A binder for this site had to cover two kinds of surface at once: a helical face where small alanines lay among larger apolar and charged side chains, and an N-terminal loop that mixed acidic and hydrophobic residues. The target was a helix-turn-helix transcriptional regulator from Streptomyces, possibly a single domain of it, and the binder was an antibody Fv. All structures and binding outcomes described here came from computational prediction, and none was measured.

Target sequence: MSDLEGWITSEEACARLGIAWRTLYNHHRNTPDFPQPRKIGRTLLWPTAELAAWRIKHPARERKGDE

Starting Fv: VH: QVQLVQSGAEVKKPGSSVKVSCKASGGPFVVYANHWVRQAPGQGLEWIGRIFAFFDTINYNQKFKGRATITADKSTSTAYMELSSLRSEDTAVYYCARYENFRGRVKIYWGQGTLVTVSS VL: QIQLTQSPSSLSASVGDRVTITCSASSSISFIYWYQQKPGKAPKAWIYYTDKLQSGVPSRFSGSGSGTDYTLTISSLQPEDFATYYCQQSSLSNSTFGGGTKVEIK

Binder residues carry the prefix H: for the heavy chain or L: for the light chain, and target residues carry none. Numbering is sequential along each chain and follows no antibody scheme. Each step was built on and compared with the parent, the best design up to that point.

Step 1 was H:F54W, in CDR-H2, where the phenylalanine rested against A52, R55 and I56 on the helical face. The predicted verdict was strongly destabilizing for binding. The variant could not be placed reliably on the target, so there were no new contacts to inspect. The larger indole may not have fitted the available space. The starting design remained the parent.

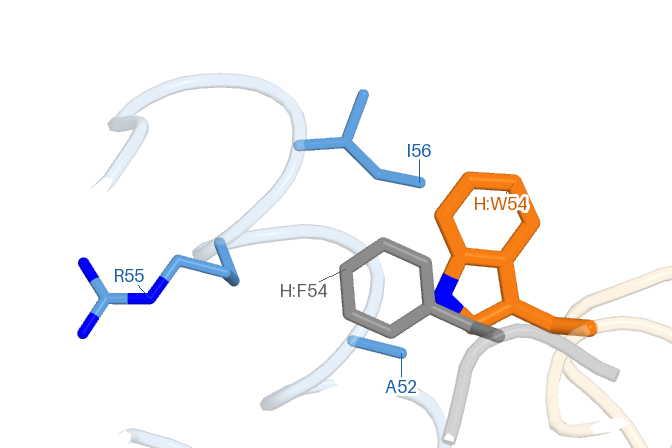
H:F54W beside A52, R55 and I56, with the old side chain in gray, the new one in orange and the target residues in blue. The close-ups each come from a single predicted structure, whose polar contacts are dashed; the discussion ignores those that don't recur across predictions.

Step 2 combined H:F52I/L:S93T. In CDR-H2, H:F52 lay against T48, A49 and A52, while L:S93 in CDR-L3 only grazed D3. Binding after the two substitutions was predicted to be much weaker, and neither was kept. No dependable complex emerged. Loss of the aromatic ring seemed the likelier cause, given its broader contact, but the pair could not establish that.

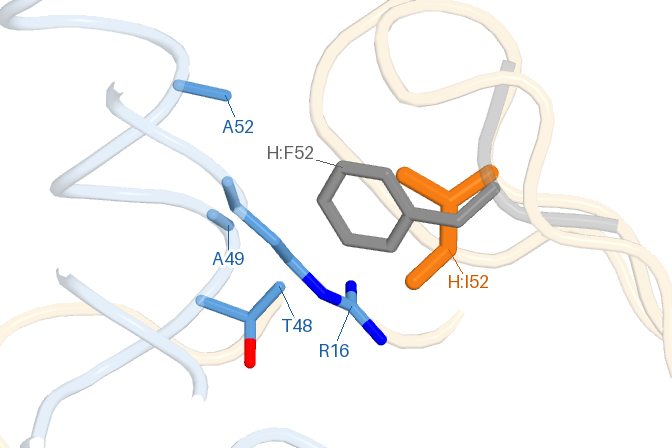
H:F52I with target residues R16, T48, A49 and A52.

Step 3 made H:F52I alone, removing the same ring from T48, A49 and A52. Carrying it, the binder was expected to attach far less firmly. Its position on the target was again uncertain. The isoleucine was therefore enough to do the damage in this background, perhaps because the starting CDR-H2 depended on that ring to seat itself on the helix. The parent stood.

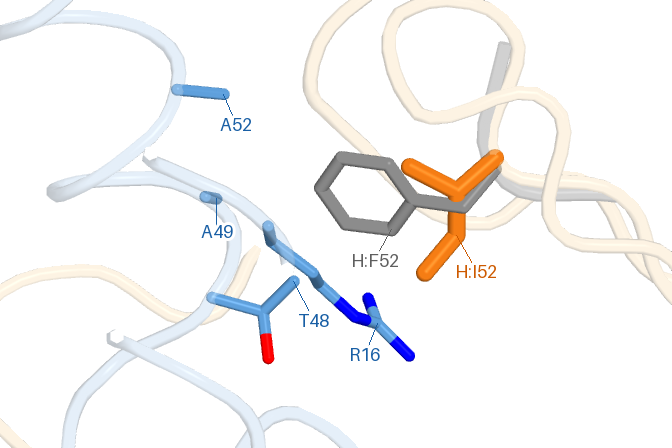
H:F52I near R16, T48, A49 and A52 of the target.

Step 4 was H:F55W, at a CDR-H2 phenylalanine that touched R16, T48, L51 and A52. As far as modelled binding went, the substitution was beneficial, and the variant became the parent. The tryptophan kept the packing against R16, L51 and A52 and made a hydrogen bond to the backbone of T48. An indole offers a broad apolar face together with an NH donor that phenylalanine lacks, which plausibly explained the gain.

The surrounding contacts shifted too. H:F52 left T48 for E5, H:R50 also packed against E5, and L:L92 reached L4. The contacts of H:N101 with G6 and of L:S30 with L4 were lost.

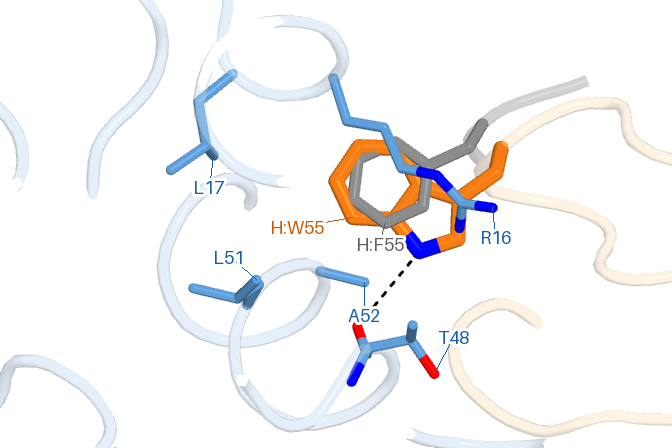
H:F55W among target residues R16, L17, T48, L51 and A52.

Step 5 introduced H:R50Y in CDR-H2. The arginine lay against E5 in the target's N-terminal loop and formed a salt bridge with it. The computed verdict was destabilizing, and the parent was retained. The tyrosine found no lasting partner on the target. H:F52 moved from E5 back to T48, H:V31 lost A53, and L:F31 lost I40. The likely cost was the removal of a positive charge from beside the glutamate, something a neutral ring could not make up for.

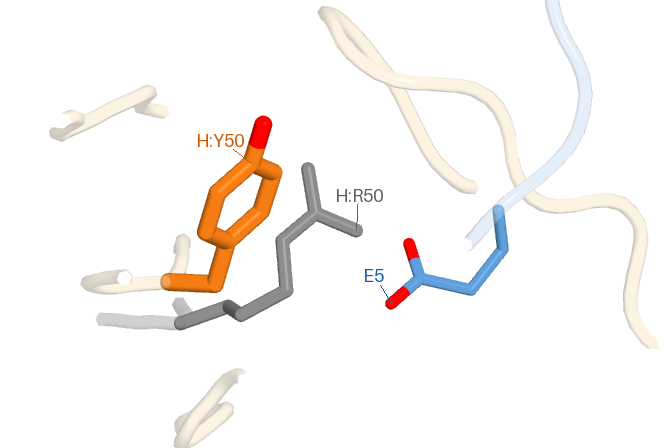
H:R50Y and target residue E5.

Step 6 paired H:F54L/H:F102H. The first phenylalanine covered A52, R55 and I56, and the second, in CDR-H3, leaned on E50. Predicted binding after the pair was far weaker, so both were dropped. The variant gave no trustworthy binding geometry. Leucine removed a flat aromatic face and histidine brought a smaller, more polar ring; either or both could have been responsible.

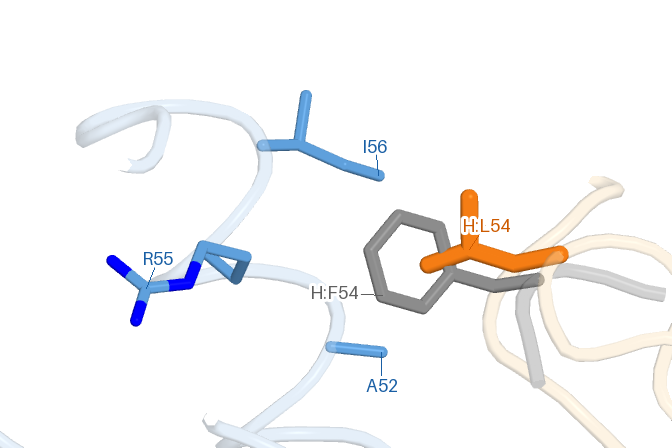
H:F54L, with the variant laid onto the earlier design's pose, beside target residues A52, R55 and I56.

Step 7 applied H:F52I/L:S93T to the parent carrying H:W55. Here H:F52 packed against E5, and L:S93 still only brushed D3. With the pair, the binder was predicted to attach more firmly, and both substitutions were carried forward. Neither new side chain held a steady contact with the target, but H:N101 gained a hydrogen bond to the backbone of G6.

This reversed the result of step 2, and the two backgrounds differed only by H:F55W. The tryptophan may have taken over the anchoring near T48 and made the H:F52 ring dispensable. The contacts did not clearly explain the improvement itself, and neither substitution could be credited alone.

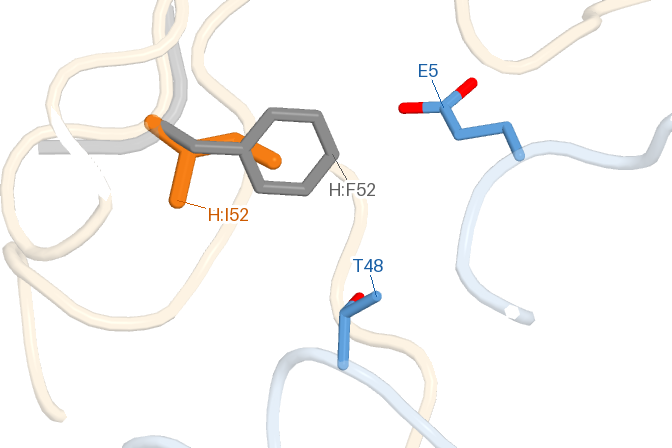
H:F52I with target residues E5 and T48.

Step 8 was H:V31I in CDR-H1, where the valine touched A52 and A53. For predicted binding to the target, the substitution was about neutral, and it was not kept. The isoleucine reached A49 as well, while the hydrogen bond between H:N101 and G6 disappeared. A little extra apolar contact may have been offset by that loss, or may simply have been worth little.

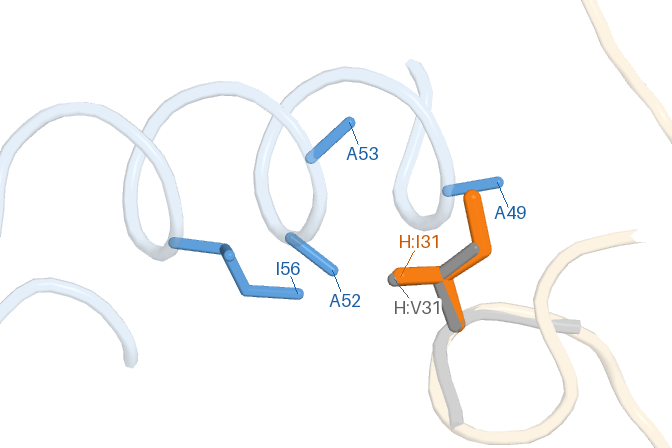
H:V31I beside target residues A49, A52, A53 and I56.

Step 9 made H:R50Y in the parent that now included H:I52 and L:T93. The arginine still packed against E5 and paired with its charge. The modelled verdict was strongly destabilizing, and the arginine stayed. Once more the tyrosine made no stable target contact, and this time H:H35 also lost its hydrogen bond to E5. New packing of H:Y99 on E5 and L:S30 on L4 did not compensate. Stripping the carboxylate of both its counter-charge and a hydrogen bond could explain why the penalty exceeded that in step 5.

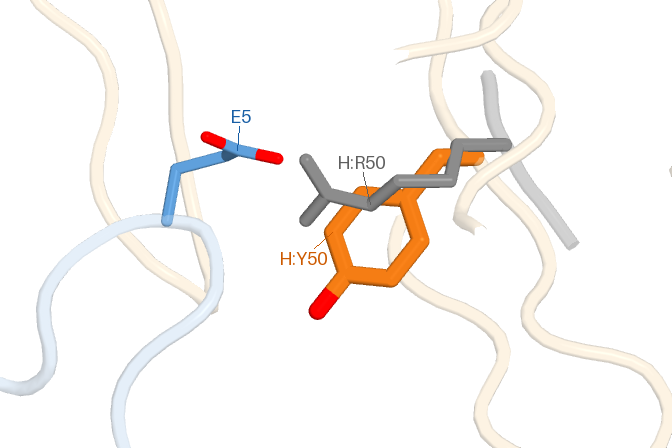
H:R50Y next to E5 of the target.

Step 10 was H:W55E. The tryptophan lay against R16, L51 and A52 and was hydrogen-bonded to the T48 backbone. Binding after this substitution was computed to be far weaker, and the parent was unchanged. No reliable placement was found. Although glutamate could in principle pair with R16, it offered neither a large apolar surface nor a donor for the backbone, and those losses probably dominated.

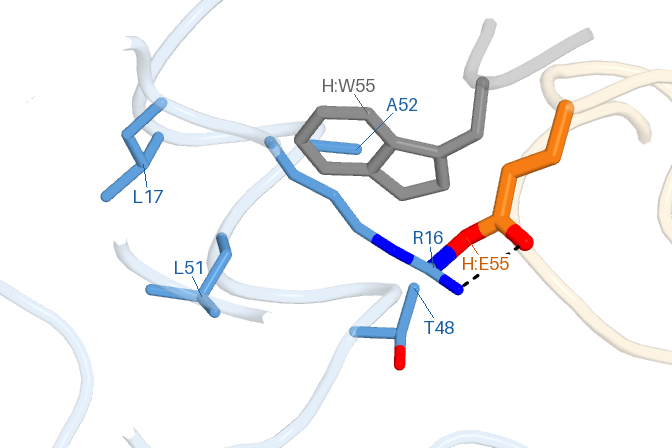
H:W55E with target residues R16, L17, T48, L51 and A52.

Step 11, H:W55Q, replaced the same tryptophan, with its packing on R16, L51 and A52 and its bond to T48. Carrying glutamine, the binder was expected to hold the target much less firmly, and the variant was set aside. The complex was again poorly defined. Since glutamine is uncharged and can donate hydrogen bonds, the result suggested that the common problem in steps 10 and 11 was the missing aromatic bulk.

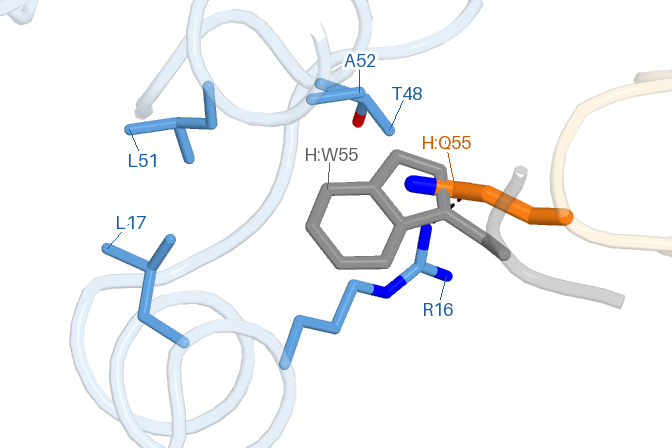
H:W55Q with target residues R16, L17, T48, L51 and A52.

Step 12 made H:R103G in CDR-H3, where the arginine used its backbone to hydrogen-bond to E50. As far as computed binding went, the substitution was roughly neutral, and the parent kept its arginine. Glycine made the same hydrogen bond. In this parent, the position seemed to contribute through its main chain, with little help from the side chain.

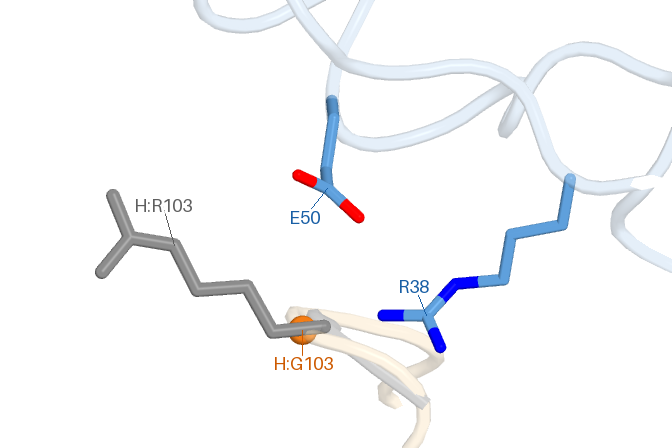
H:R103G near target residues R38 and E50.

Step 13 combined L:S28T/L:Y49V. In CDR-L1, L:S28 had only glancing contact with M1 and S2, while L:Y49 in CDR-L2 formed a hydrogen bond with W7. The predicted verdict was strongly destabilizing, and the pair was discarded. The threonine just skimmed M1, and the valine, with no bond to W7, just skimmed R38. H:R50 lost its packing on E5 and L:L92 its packing on L4, while H:Y99 came against E5 and H:N101 moved its hydrogen bond from the backbone of G6 to that of E5. Valine has neither the reach nor the hydroxyl of tyrosine, which made it the likelier cause, although it was not tested alone.

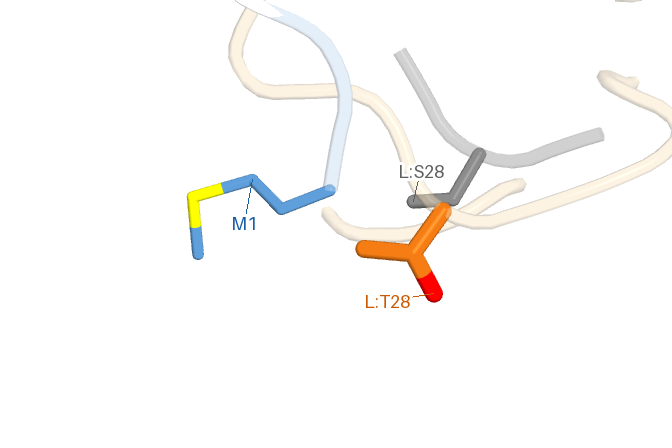
L:S28T and target residue M1.

Step 14 was H:F102W, at the CDR-H3 phenylalanine that rested on E50. Binding after the substitution was predicted to be stronger, and this variant became the parent. The tryptophan spread across A49, E50 and A53, and neighbouring H:R103 gained a salt bridge with E50. Alanines leave room for a wide ring to lie close to a helix, so better coverage, perhaps helped by the new charge pair, was the likely reason.

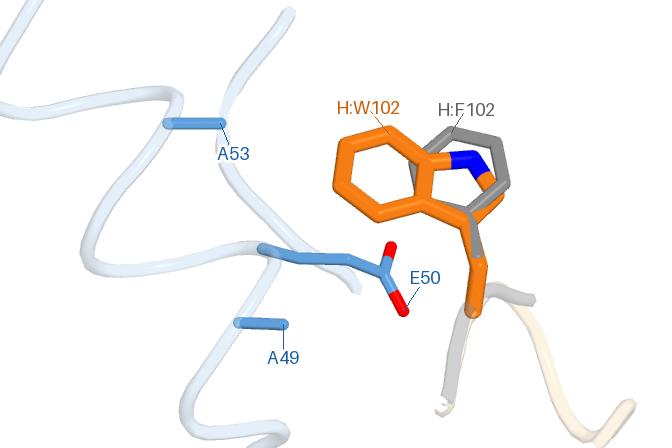
H:F102W beside target residues A49, E50 and A53.

Step 15, H:W55F, restored the starting residue where tryptophan packed against R16, L51 and A52 and bonded to the T48 backbone. With phenylalanine back, the binder was modelled as attaching less firmly, so the tryptophan was retained. The smaller ring touched R16, T48, L51 and A52 but made no hydrogen bond. H:Y99 gained packing on E5 and H:N101 on G6 and W7, while L:L92 lost L4. The result agreed with step 4 and supported the idea that the indole's donor, its greater size or both added something beyond a phenyl ring.

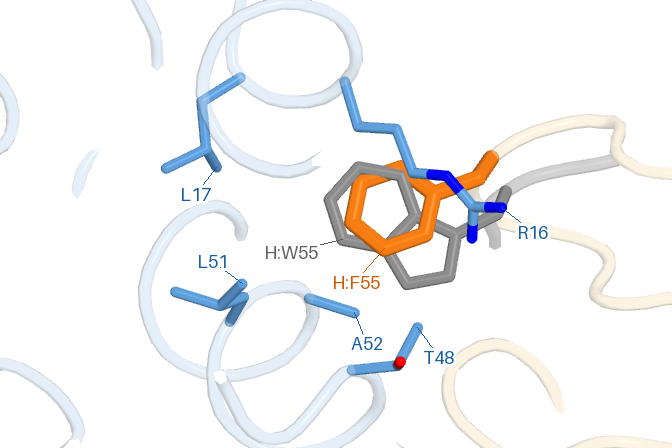
H:W55F among target residues R16, L17, T48, L51 and A52.

Step 16 joined H:V31I/H:N101H. In this parent H:V31 touched A49, A52 and A53, and H:N101 in CDR-H3 made only faint contact with E5, G6 and A49. In terms of predicted binding, the pair was about neutral, and it was not adopted. The isoleucine covered the same alanines, the histidine packed against E5 and G6, and L:L92 lost its contact with L4. Contact gained on one part of the target's loop may have been balanced by contact lost on another.

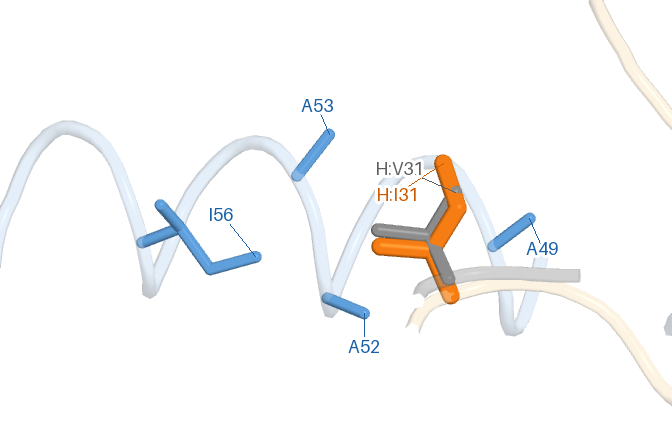
H:V31I with target residues A49, A52, A53 and I56.

Step 17 made H:V31I by itself, at the valine lying over A49, A52 and A53. The computed verdict was essentially neutral, and the parent stood. The isoleucine touched the same residues. As in step 8, the extra carbon seemed to be tolerated without adding anything useful.

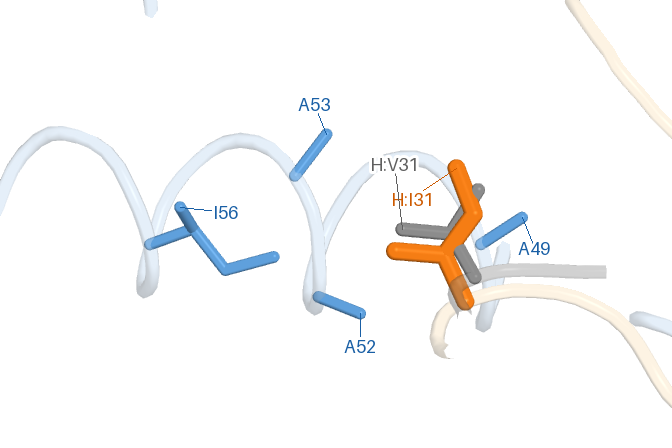
H:V31I near A49, A52, A53 and I56 of the target.

The best design overall was the one made in step 14, carrying H:F52I/H:F55W/H:F102W/L:S93T. It was predicted to bind far better than the starting Fv, and its interface was modelled with confidence.

Final Fv: VH: QVQLVQSGAEVKKPGSSVKVSCKASGGPFVVYANHWVRQAPGQGLEWIGRIIAFWDTINYNQKFKGRATITADKSTSTAYMELSSLRSEDTAVYYCARYENWRGRVKIYWGQGTLVTVSS VL: QIQLTQSPSSLSASVGDRVTITCSASSSISFIYWYQQKPGKAPKAWIYYTDKLQSGVPSRFSGSGSGTDYTLTISSLQPEDFATYYCQQSSLTNSTFGGGTKVEIK

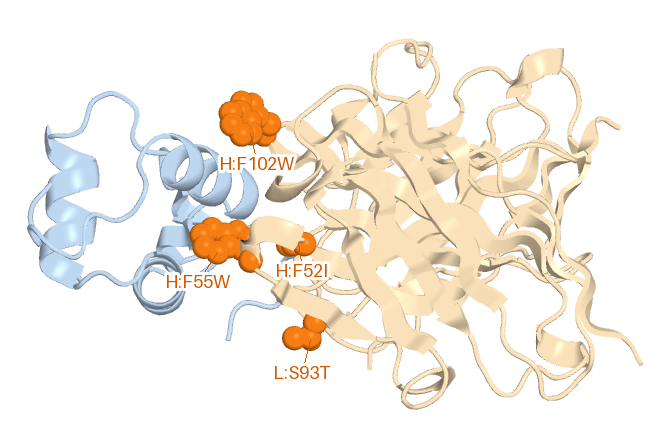
The whole final complex, with the target in pale blue, the binder in pale orange and the side chains that differ from the start as orange spheres.

On the helical face, the predictions favored aromatic side chains matched to each position. Tryptophan was preferred at H:55, where it packed against R16, L51 and A52 and bonded to the T48 backbone, and at H:102, where it covered A49, E50 and A53. Phenylalanine was the best residue tried at H:54, against A52, R55 and I56. Valine and isoleucine served about equally at H:31. H:103 held E50 through its backbone and accepted glycine, although that was tested before its salt bridge appeared.

On the N-terminal loop, the predictions favored keeping polar partners around E5, with arginine at H:50 the most directly supported. The best model also retained hydrogen bonds from H:H35 and L:S90 to E5, the bond between L:Y49 and W7, and apolar packing by L:F31 and L:L92 around L4, though none of these residues was varied alone.

The predictions argued against glutamate or glutamine at H:55, tryptophan at H:54 and tyrosine at H:50, and against the pairs H:F54L/H:F102H and L:S28T/L:Y49V. They favored giving up the ring at H:52, together with L:S93T, only once tryptophan was in place at H:55.